Scientist: The target is an Rpn family recombination-promoting nuclease/putative transposase from Cyanophyceae.

Target sequence: MGETPKTALHRLISLAPNAWVQWVTGNPQVRASQLLDAEFQWISRESDVIVKASSPEHSEFLILNELQLRYDQNMPKRMRNYVALAEEKYNLSAYPVLINILPPPATVTIVDPFGELKIKN

Starting minibinder: DALELDFMGKRVRIRVADVYVNDDGIVVIEVESNEEIDDKEEFNYLFGSLLRDEYGFEVDEELFEDLKRRAEEAARRRAAQ

Predicted complex (target, then binder):
Amino acid sequence: MGETPKTALHRLISLAPNAWVQWVTGNPQVRASQLLDAEFQWISRESDVIVKASSPEHSEFLILNELQLRYDQNMPKRMRNYVALAEEKYNLSAYPVLINILPPPATVTIVDPFGELKIKN
Amino acid sequence: DALELDFMGKRVRIRVADVYVNDDGIVVIEVESNEEIDDKEEFNYLFGSLLRDEYGFEVDEELFEDLKRRAEEAARRRAAQ
């Protein structure tokens, strides 16, 4: 069975990966451990909800929604990744929304990125 | 303001405590409840009720009833364990 074709550069580096990384870094102590797949795949999550939306004043856009019942310190990084992937896939601006359950109290701040998507207090 | 409702034999009080943009540019909606909410389906019905009844969201009735059914089923499954 055939594999995804490799680029010319991938084949060149594969000939001598340690020499390559030592040469480009100028550091003879650098070692190559693995040539990683440069293709990226979507990672599906159970609570990842994407809503396509529009308003009279804006073109179509995406809202990426995540719910946390418990704190996850990696959530901001994951959401940044999801924004980039969703914008590439759908060619629309994407806005991350995180719904947290938290103990009181939080400082109240009203945020309106478009003037029409805000949940009013 | 908070919404109070009866759900599966408990009196639940739920409200939006804050809405803000954090340092990473994420819109954060902070929700408080007097009851622990251990299941996302249960949360969705309670939060959906808050949005409909306190924030005036006009919700699709069939979908809202489906949220309710899912929440009740999730609660029954937890009670059976």
């Amino acid at each position: 069975m055939g594999e995804t074709p490799k680029t010319a550069l991938h084949r060149l580096i594969s000939l001598a990966p340690n020499a390559w990384v030592q040469w480009v870094t100028g550091n003879p102590q650098v070692r190559a451990s693995q040539l990683l797949d440069a293709e990226f795949q979507w990672i599906s999550r159970e609570s990842d909800v994407i809503v396509k939306a529009s308003s009279p004043e804006h073109s179509e856009f995406l809202i990426l929604n995540e719910l946390q019942l418990r704190y996850d310190q990696n959530m901001p990084k994951r959401m940044r990744n999801y924004v980039a992937l969703a914008e590439e896939k759908y060619n629309l601006s994407a806005y991350p929304v995180l719904i947290n359950i938290l103990p009181p109290p939080a400082t109240v701040t009203i945020v309106d990125p478009f003037g029409e998507l805000k949940i009013k207090n | 303001d908070a919404l109070e409702l009866d759900f599966m034999g408990k009196r639940v009080r739920i409200r939006v405590a804050d809405v803000y943009v954090n340092d990473d540019g994420i819109v954060v909606i902070e929700v408080e409840s007097n009851e622990e909410i251990d299941d996302k389906e249960e949360f969705n019905y309670l939060f959906g009720s808050l949005l409909r009844d306190e924030y005036g969201f006009e919700v699709d009735e069939e979908l809202f009833e489906d949220l309710k059914r899912r929440a009740e089923e999730a609660a029954r499954r937890r009670a059976a364990q």

Colleague: Every structure and outcome here is a computed prediction, untested by experiment.

Scientist: In the first trial, what is the net effect on binding of the binder changes D39N, F47W and F57Q?

Colleague: A large predicted loss. In the starting design, our parent, loop residue D39 grazes target L69, F47 in the first helix grazes target I99, and loop residue F57 has no consistent contact. The variant cannot be placed reliably on the target, and no single change can be blamed.

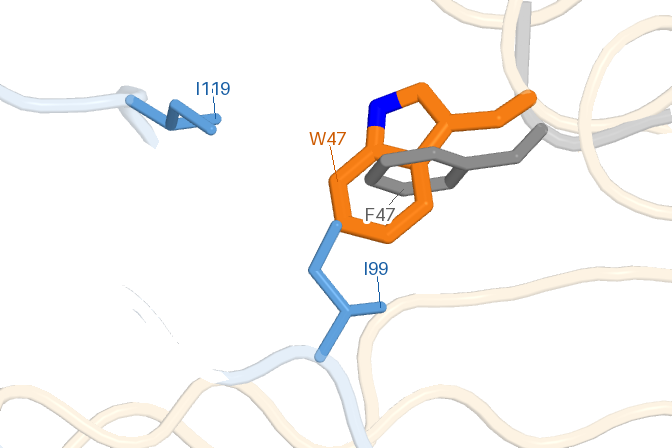
Binder F47W near target I99 and I119, with the old side chain gray, the new one orange and target residues blue. In every panel, a dashed line is a polar contact in that particular model; some don't hold up in repeat predictions, and the text doesn't count them.

Scientist: Would I regret ordering D18Y, V28S and F43W?

Colleague: Probably; predicted binding gets worse. Binder F43, in the first helix, rests against target L67, L69, I99 and I101. On the binder's strands, V28 brushes target L98 and N100, while D18 has no stable partner. Tryptophan may be too bulky for that hydrophobic patch, but the variant's placement is uncertain and the changes come together.

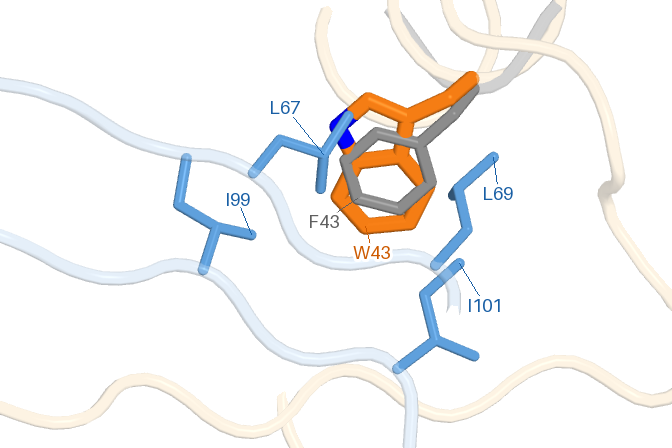
Binder F43W with target L67, L69, I99 and I101.

Scientist: Do D18H, V31K and D38E make a better binder?

Colleague: No, a far worse one in the prediction, with no dependable pose. In the parent's third strand, V31 makes backbone hydrogen bonds with target N100 and L102. Binder D38 only grazes target L69, and D18 has no lasting contact. Losing a strand-favoring valine might disturb the backbone pairing, though that change isn't isolated.

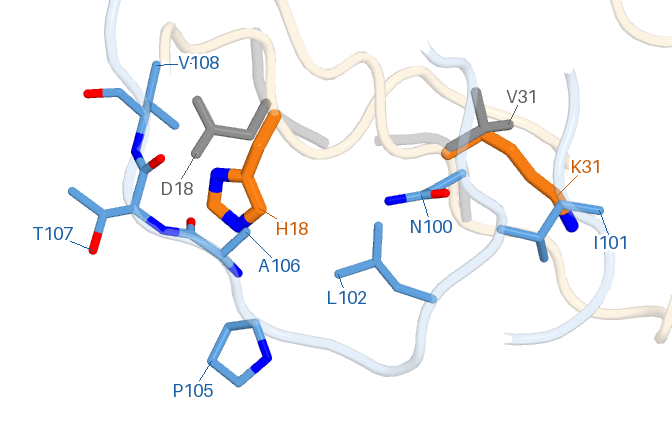
Binder V31K and D18H, with target residues including N100, I101 and L102.

Scientist: What is the net effect of V19E with Y55Q?

Colleague: A loss in predicted binding. Neither binder residue has a steady contact in the parent. Now E19, on the second strand, brushes target W23 and V24, and Q55, in the first helix, packs against and hydrogen bonds to target W23. Some packing appears elsewhere, but binder K40 loses its hydrogen bond to target S47. Polar groups may suit this greasy surface poorly, even while adding contacts.

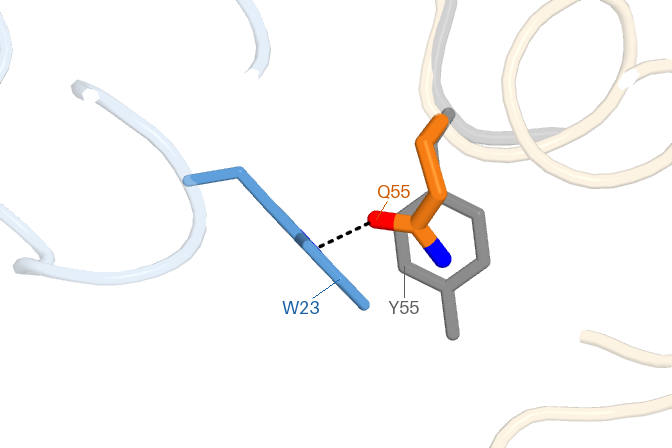
Binder Y55Q beside target W23.

Scientist: Is V16L with I29A an order I'd regret?

Colleague: Probably; binding is expected to weaken. Binder I29, on the third strand, pairs its backbone with target L98 and N100 and lays its side chain on I99. Binder V16 makes no regular contact. Alanine could remove packing that supports the strand, but the variant has no trustworthy pose to confirm that.

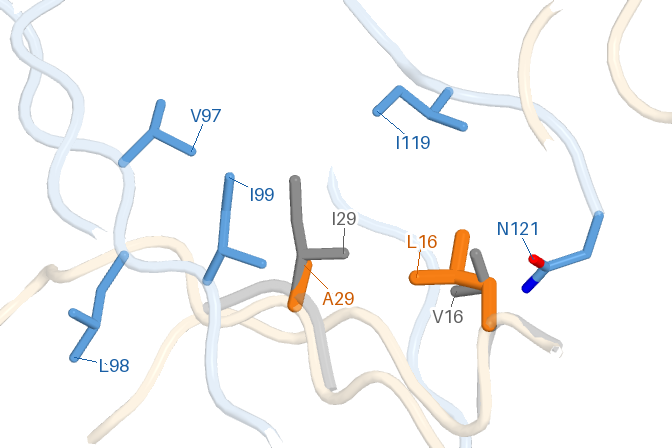
Binder I29A and V16L, with target residues including V97, L98 and I99.

Scientist: Do I26F, E30W and K40F improve the binder?

Colleague: No, it is predicted to be worse. On the parent's third strand, I26 nestles among target P76, M79, P96, V97 and L98, and E30 lies against target L102. In its first helix, K40 hydrogen bonds to target S47 and packs against L67 and L69. Aromatic rings may crowd these occupied sites, though the new arrangement is unresolved.

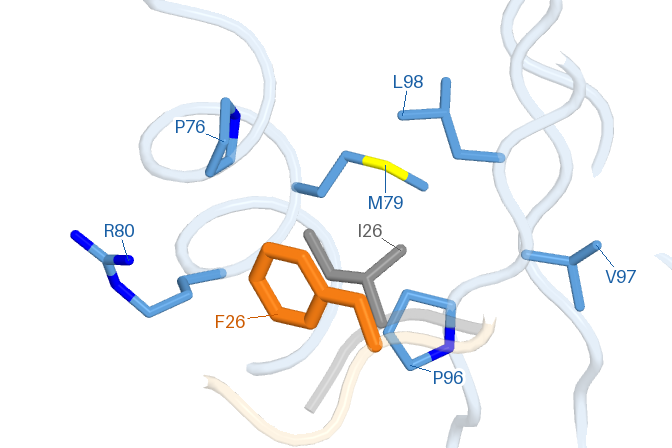
Binder I26F with target P76, M79, R80, P96, V97 and L98.

Scientist: What does Y55D alone do to binding?

Colleague: It gives a computed net loss. Neither tyrosine nor aspartate at this helix position touches the target consistently. Elsewhere, binder K40 trades its hydrogen bond with target S47 for a salt bridge with target D48. The contacts don't explain the loss; aspartate's poor fit in helices might.

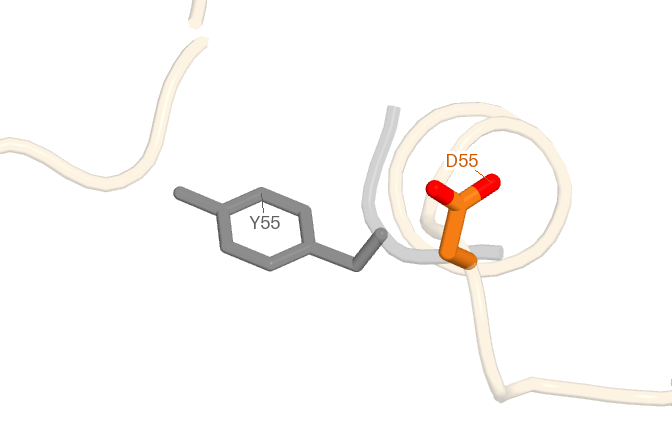
Binder Y55D, with no target residue near enough to draw.

Scientist: Would I regret Y20W with L51I?

Colleague: Not really; predicted binding is about the same. Binder position 20, on the second strand, has no stable contact with either ring. In the first helix, I51 just reaches target L12, where L51 had no steady partner. The starting design remains the parent.

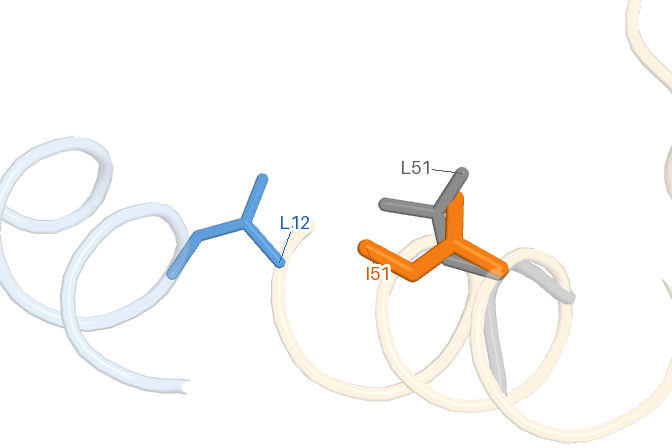
Binder L51I near target L12.

Scientist: Does K40Y make it a better binder?

Colleague: No, a worse one by prediction, and its docking becomes uncertain. Lysine offers a flexible hydrocarbon stem to target L67 and L69 and a polar tip to target S47. A rigid ring plausibly fits that space badly, which would agree with the trial containing K40F.

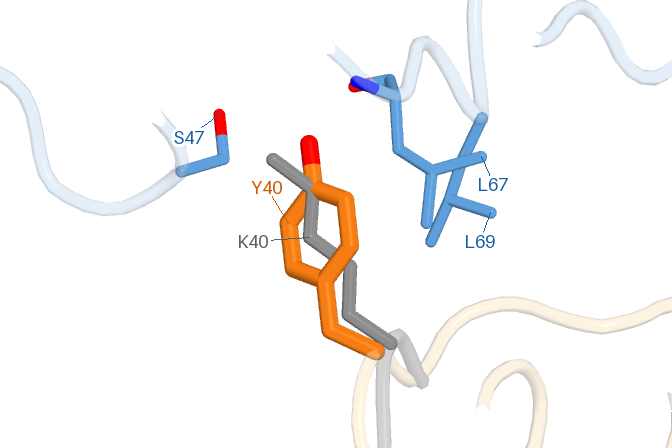
Binder K40Y with target S47, L67 and L69.

Scientist: What is the net result of V19D, I29A and E30T?

Colleague: A large drop in modelled binding, with no reliable placement. Parent V19 has no steady contact, but I29 and E30 sit on the pairing strand, against target I99 and L102 respectively. Both variants containing I29A fare worse, suggesting that its bulk matters, although it never changes alone.

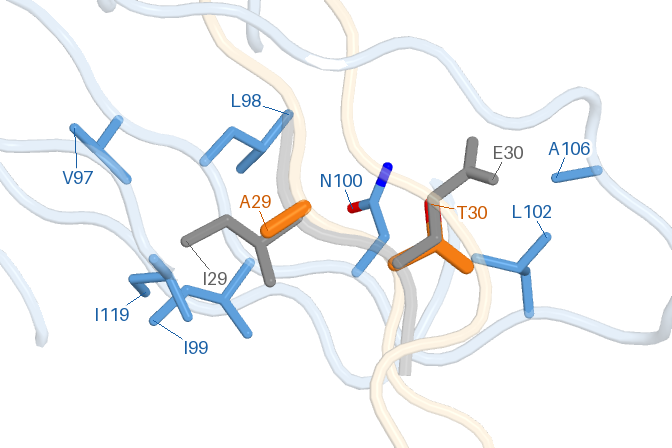
Binder I29A and E30T, with target residues including L98, I99, N100 and L102.

Scientist: Is L63K something I'd regret ordering?

Colleague: No, it improves predicted binding. In the binder's second helix, L63 has no lasting contact, whereas K63 packs against target S14. Binder N44 also gains packing with target L12. Lysine's long stem and polar end may suit this edge of the interface, though no salt bridge appears. This variant becomes the parent.

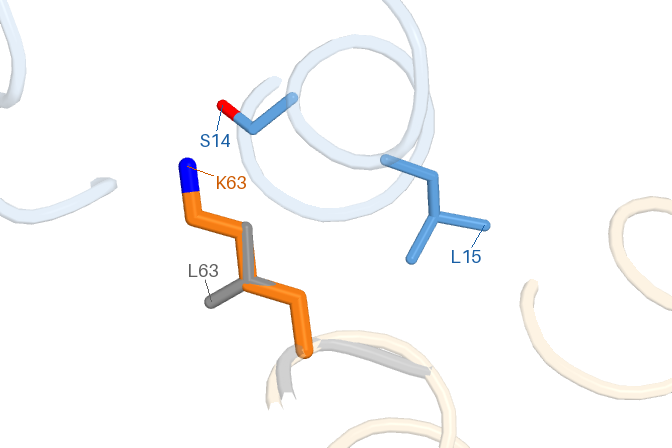
Binder L63K with target S14 and L15.

Scientist: Do V27L and E36P make this one better?

Colleague: Yes, in the prediction they do. On the third strand, binder L27 keeps the backbone bonds to target P96 and L98 and the packing against V97, and now reaches target V24. Binder P36 lies against target P104, as E36 did, and binder E32 gains contact with target P105. Leucine's reach or a stiffer proline loop could be responsible. Both changes carry forward.

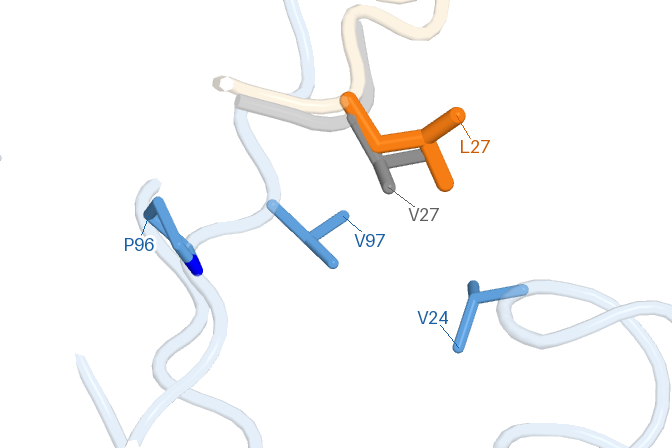
Binder V27L with target V24, P96 and V97.

Scientist: What is the net effect of I26V with F47I?

Colleague: A large loss in predicted binding, leaving no credible pose. In this parent, F47 packs against target L12, W20 and W23, while I26 still sits among target P76, M79 and P96 through L98. Both replacements are smaller, and isoleucine may be a poor substitute for a flat ring beside tryptophans. This trial cannot separate them.

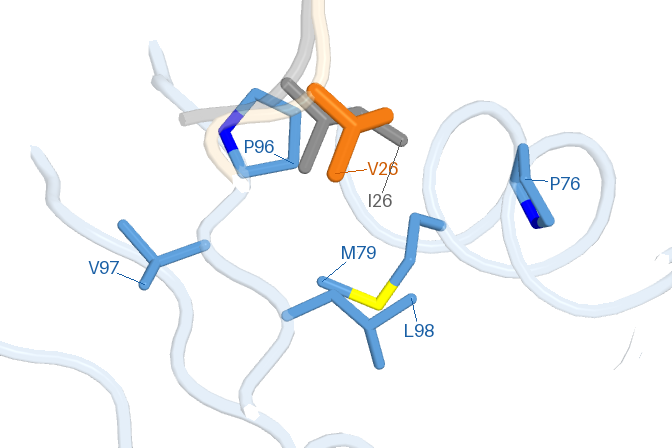
Binder I26V with target P76, M79, P96, V97 and L98.

Scientist: Would I regret I26V together with K40E and E41D?

Colleague: No, computed binding improves, and this becomes the parent. Binder V26 lets go of target P76 but keeps its other packing. In the first helix, E40 retains contact with target A8 and L69, giving up lysine's packing with target L67, salbridge partner E46 and hydrogen bond to S47. Binder D41 preserves the salt bridge to target R11. These contacts don't explain the gain. Since I26V is tolerated here, F47I looks the likelier cause of the previous loss.

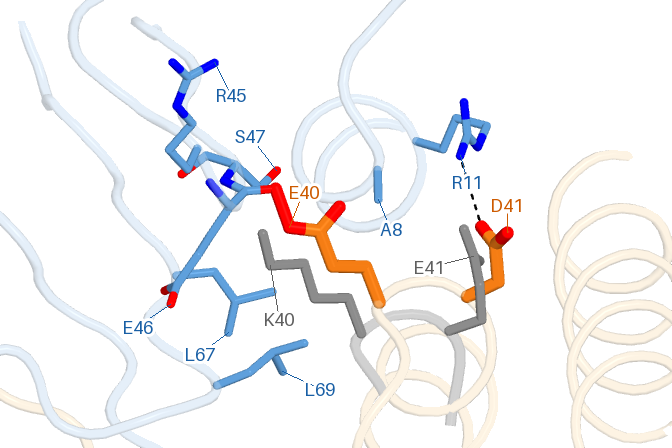
Binder K40E and E41D, with target residues including A8, R11, E46, S47 and L69.

Scientist: Do L27Q, V31G and E35W give a better binder?

Colleague: No, a far worse one as modelled, and the pose shifts. Binder Q27 keeps its strand pairing but swaps packing against target V24 for a hydrogen bond to its backbone. Binder G31 loses the backbone bonds to target N100 and L102, and loop residue W35 loses a faint contact with target P104. Glycine's flexibility may fray the strand, though the other changes could contribute.

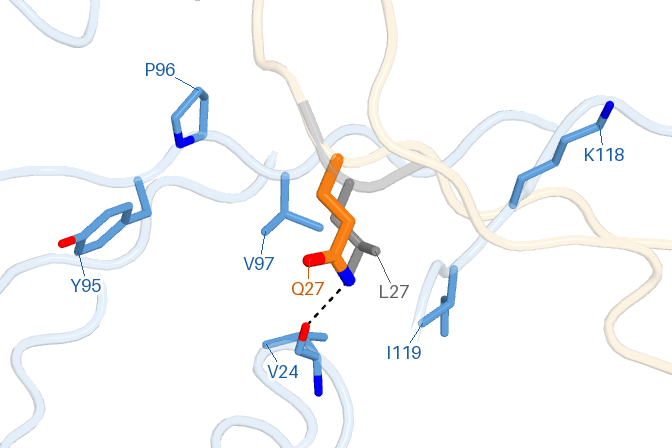
Binder L27Q, with target residues including V24, P96 and V97.

Scientist: What is the net effect of G48A?

Colleague: A large predicted loss. Either residue, in the binder's first helix, only grazes target L12 and L15. Yet packing disappears between binder N44 and target L12, binder F57 and target A16, and binder K63 and target S14, though K63 gains a hydrogen bond to that serine's backbone. I infer that even a methyl group disturbs how these helices sit together.

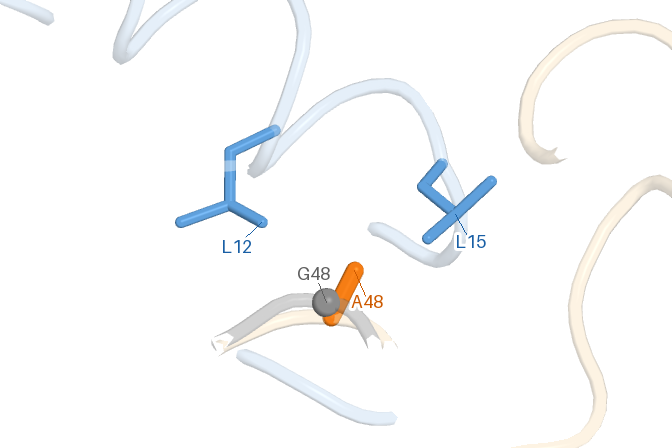
Binder G48A with target L12 and L15.

Scientist: Would I regret ordering E40K with N44T?

Colleague: Probably; predicted binding falls. The restored binder K40 packs against target L67 and L69 without recovering its earlier polar bonds. Further along the helix, T44 still packs against target A8 and L12 but lacks asparagine's hydrogen bond to the A8 backbone. That bond may matter, but packing also rearranges elsewhere, and neither change is isolated. The parent stays.

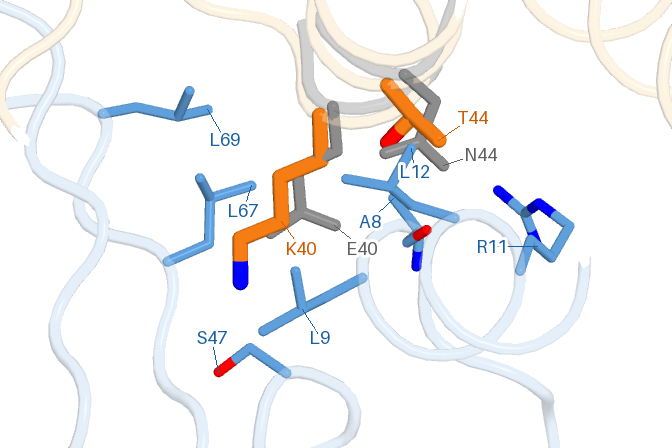
Binder E40K and N44T, with target residues including A8, L12, L67 and L69.

Scientist: Which design is best overall?

Colleague: The one carrying I26V, V27L, E36P, K40E, E41D and L63K. It is predicted to bind far better than the start, with a confidently modelled interface.

Final sequence: DALELDFMGKRVRIRVADVYVNDDGVLVIEVESNEPIDDEDEFNYLFGSLLRDEYGFEVDEEKFEDLKRRAEEAARRRAAQ

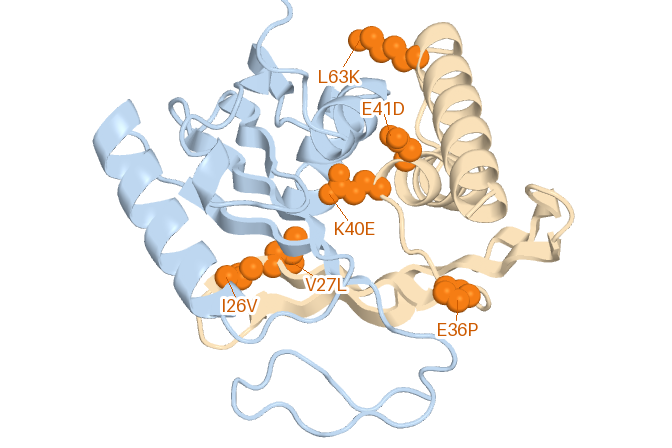
The whole final complex, with the target pale blue, the binder pale orange and side chains that differ from the start as orange spheres.

Scientist: What does this target want from a binder?

Colleague: The predictions favor a strand whose backbone, at binder L27, I29 and V31, pairs with target P96, L98, N100 and L102. They favor aliphatic side chains along it, with binder V26 against target M79, binder L27 reaching target V24, and binder I29 against target W20 and W23.

They also favor hydrophobic cover beside that strand. Binder F43 meets target L67, I99 and I101, binder F47, L51, Y55 and F57 gather around target W23, and binder V59, F64 and L67 cover target L15. At the rim, acidic binder D24 and D41 pair with target R80 and R11 respectively, binder N44 hydrogen bonds to the target A8 backbone, and binder K63 rests against target S14.

The clearest things to avoid in the binder, from single changes, are alanine in place of G48, tyrosine at 40 and aspartate at 55. Combined changes more tentatively warn against shrinking I29, putting lysine or glycine at 31, or replacing the phenylalanines at 43 and 47.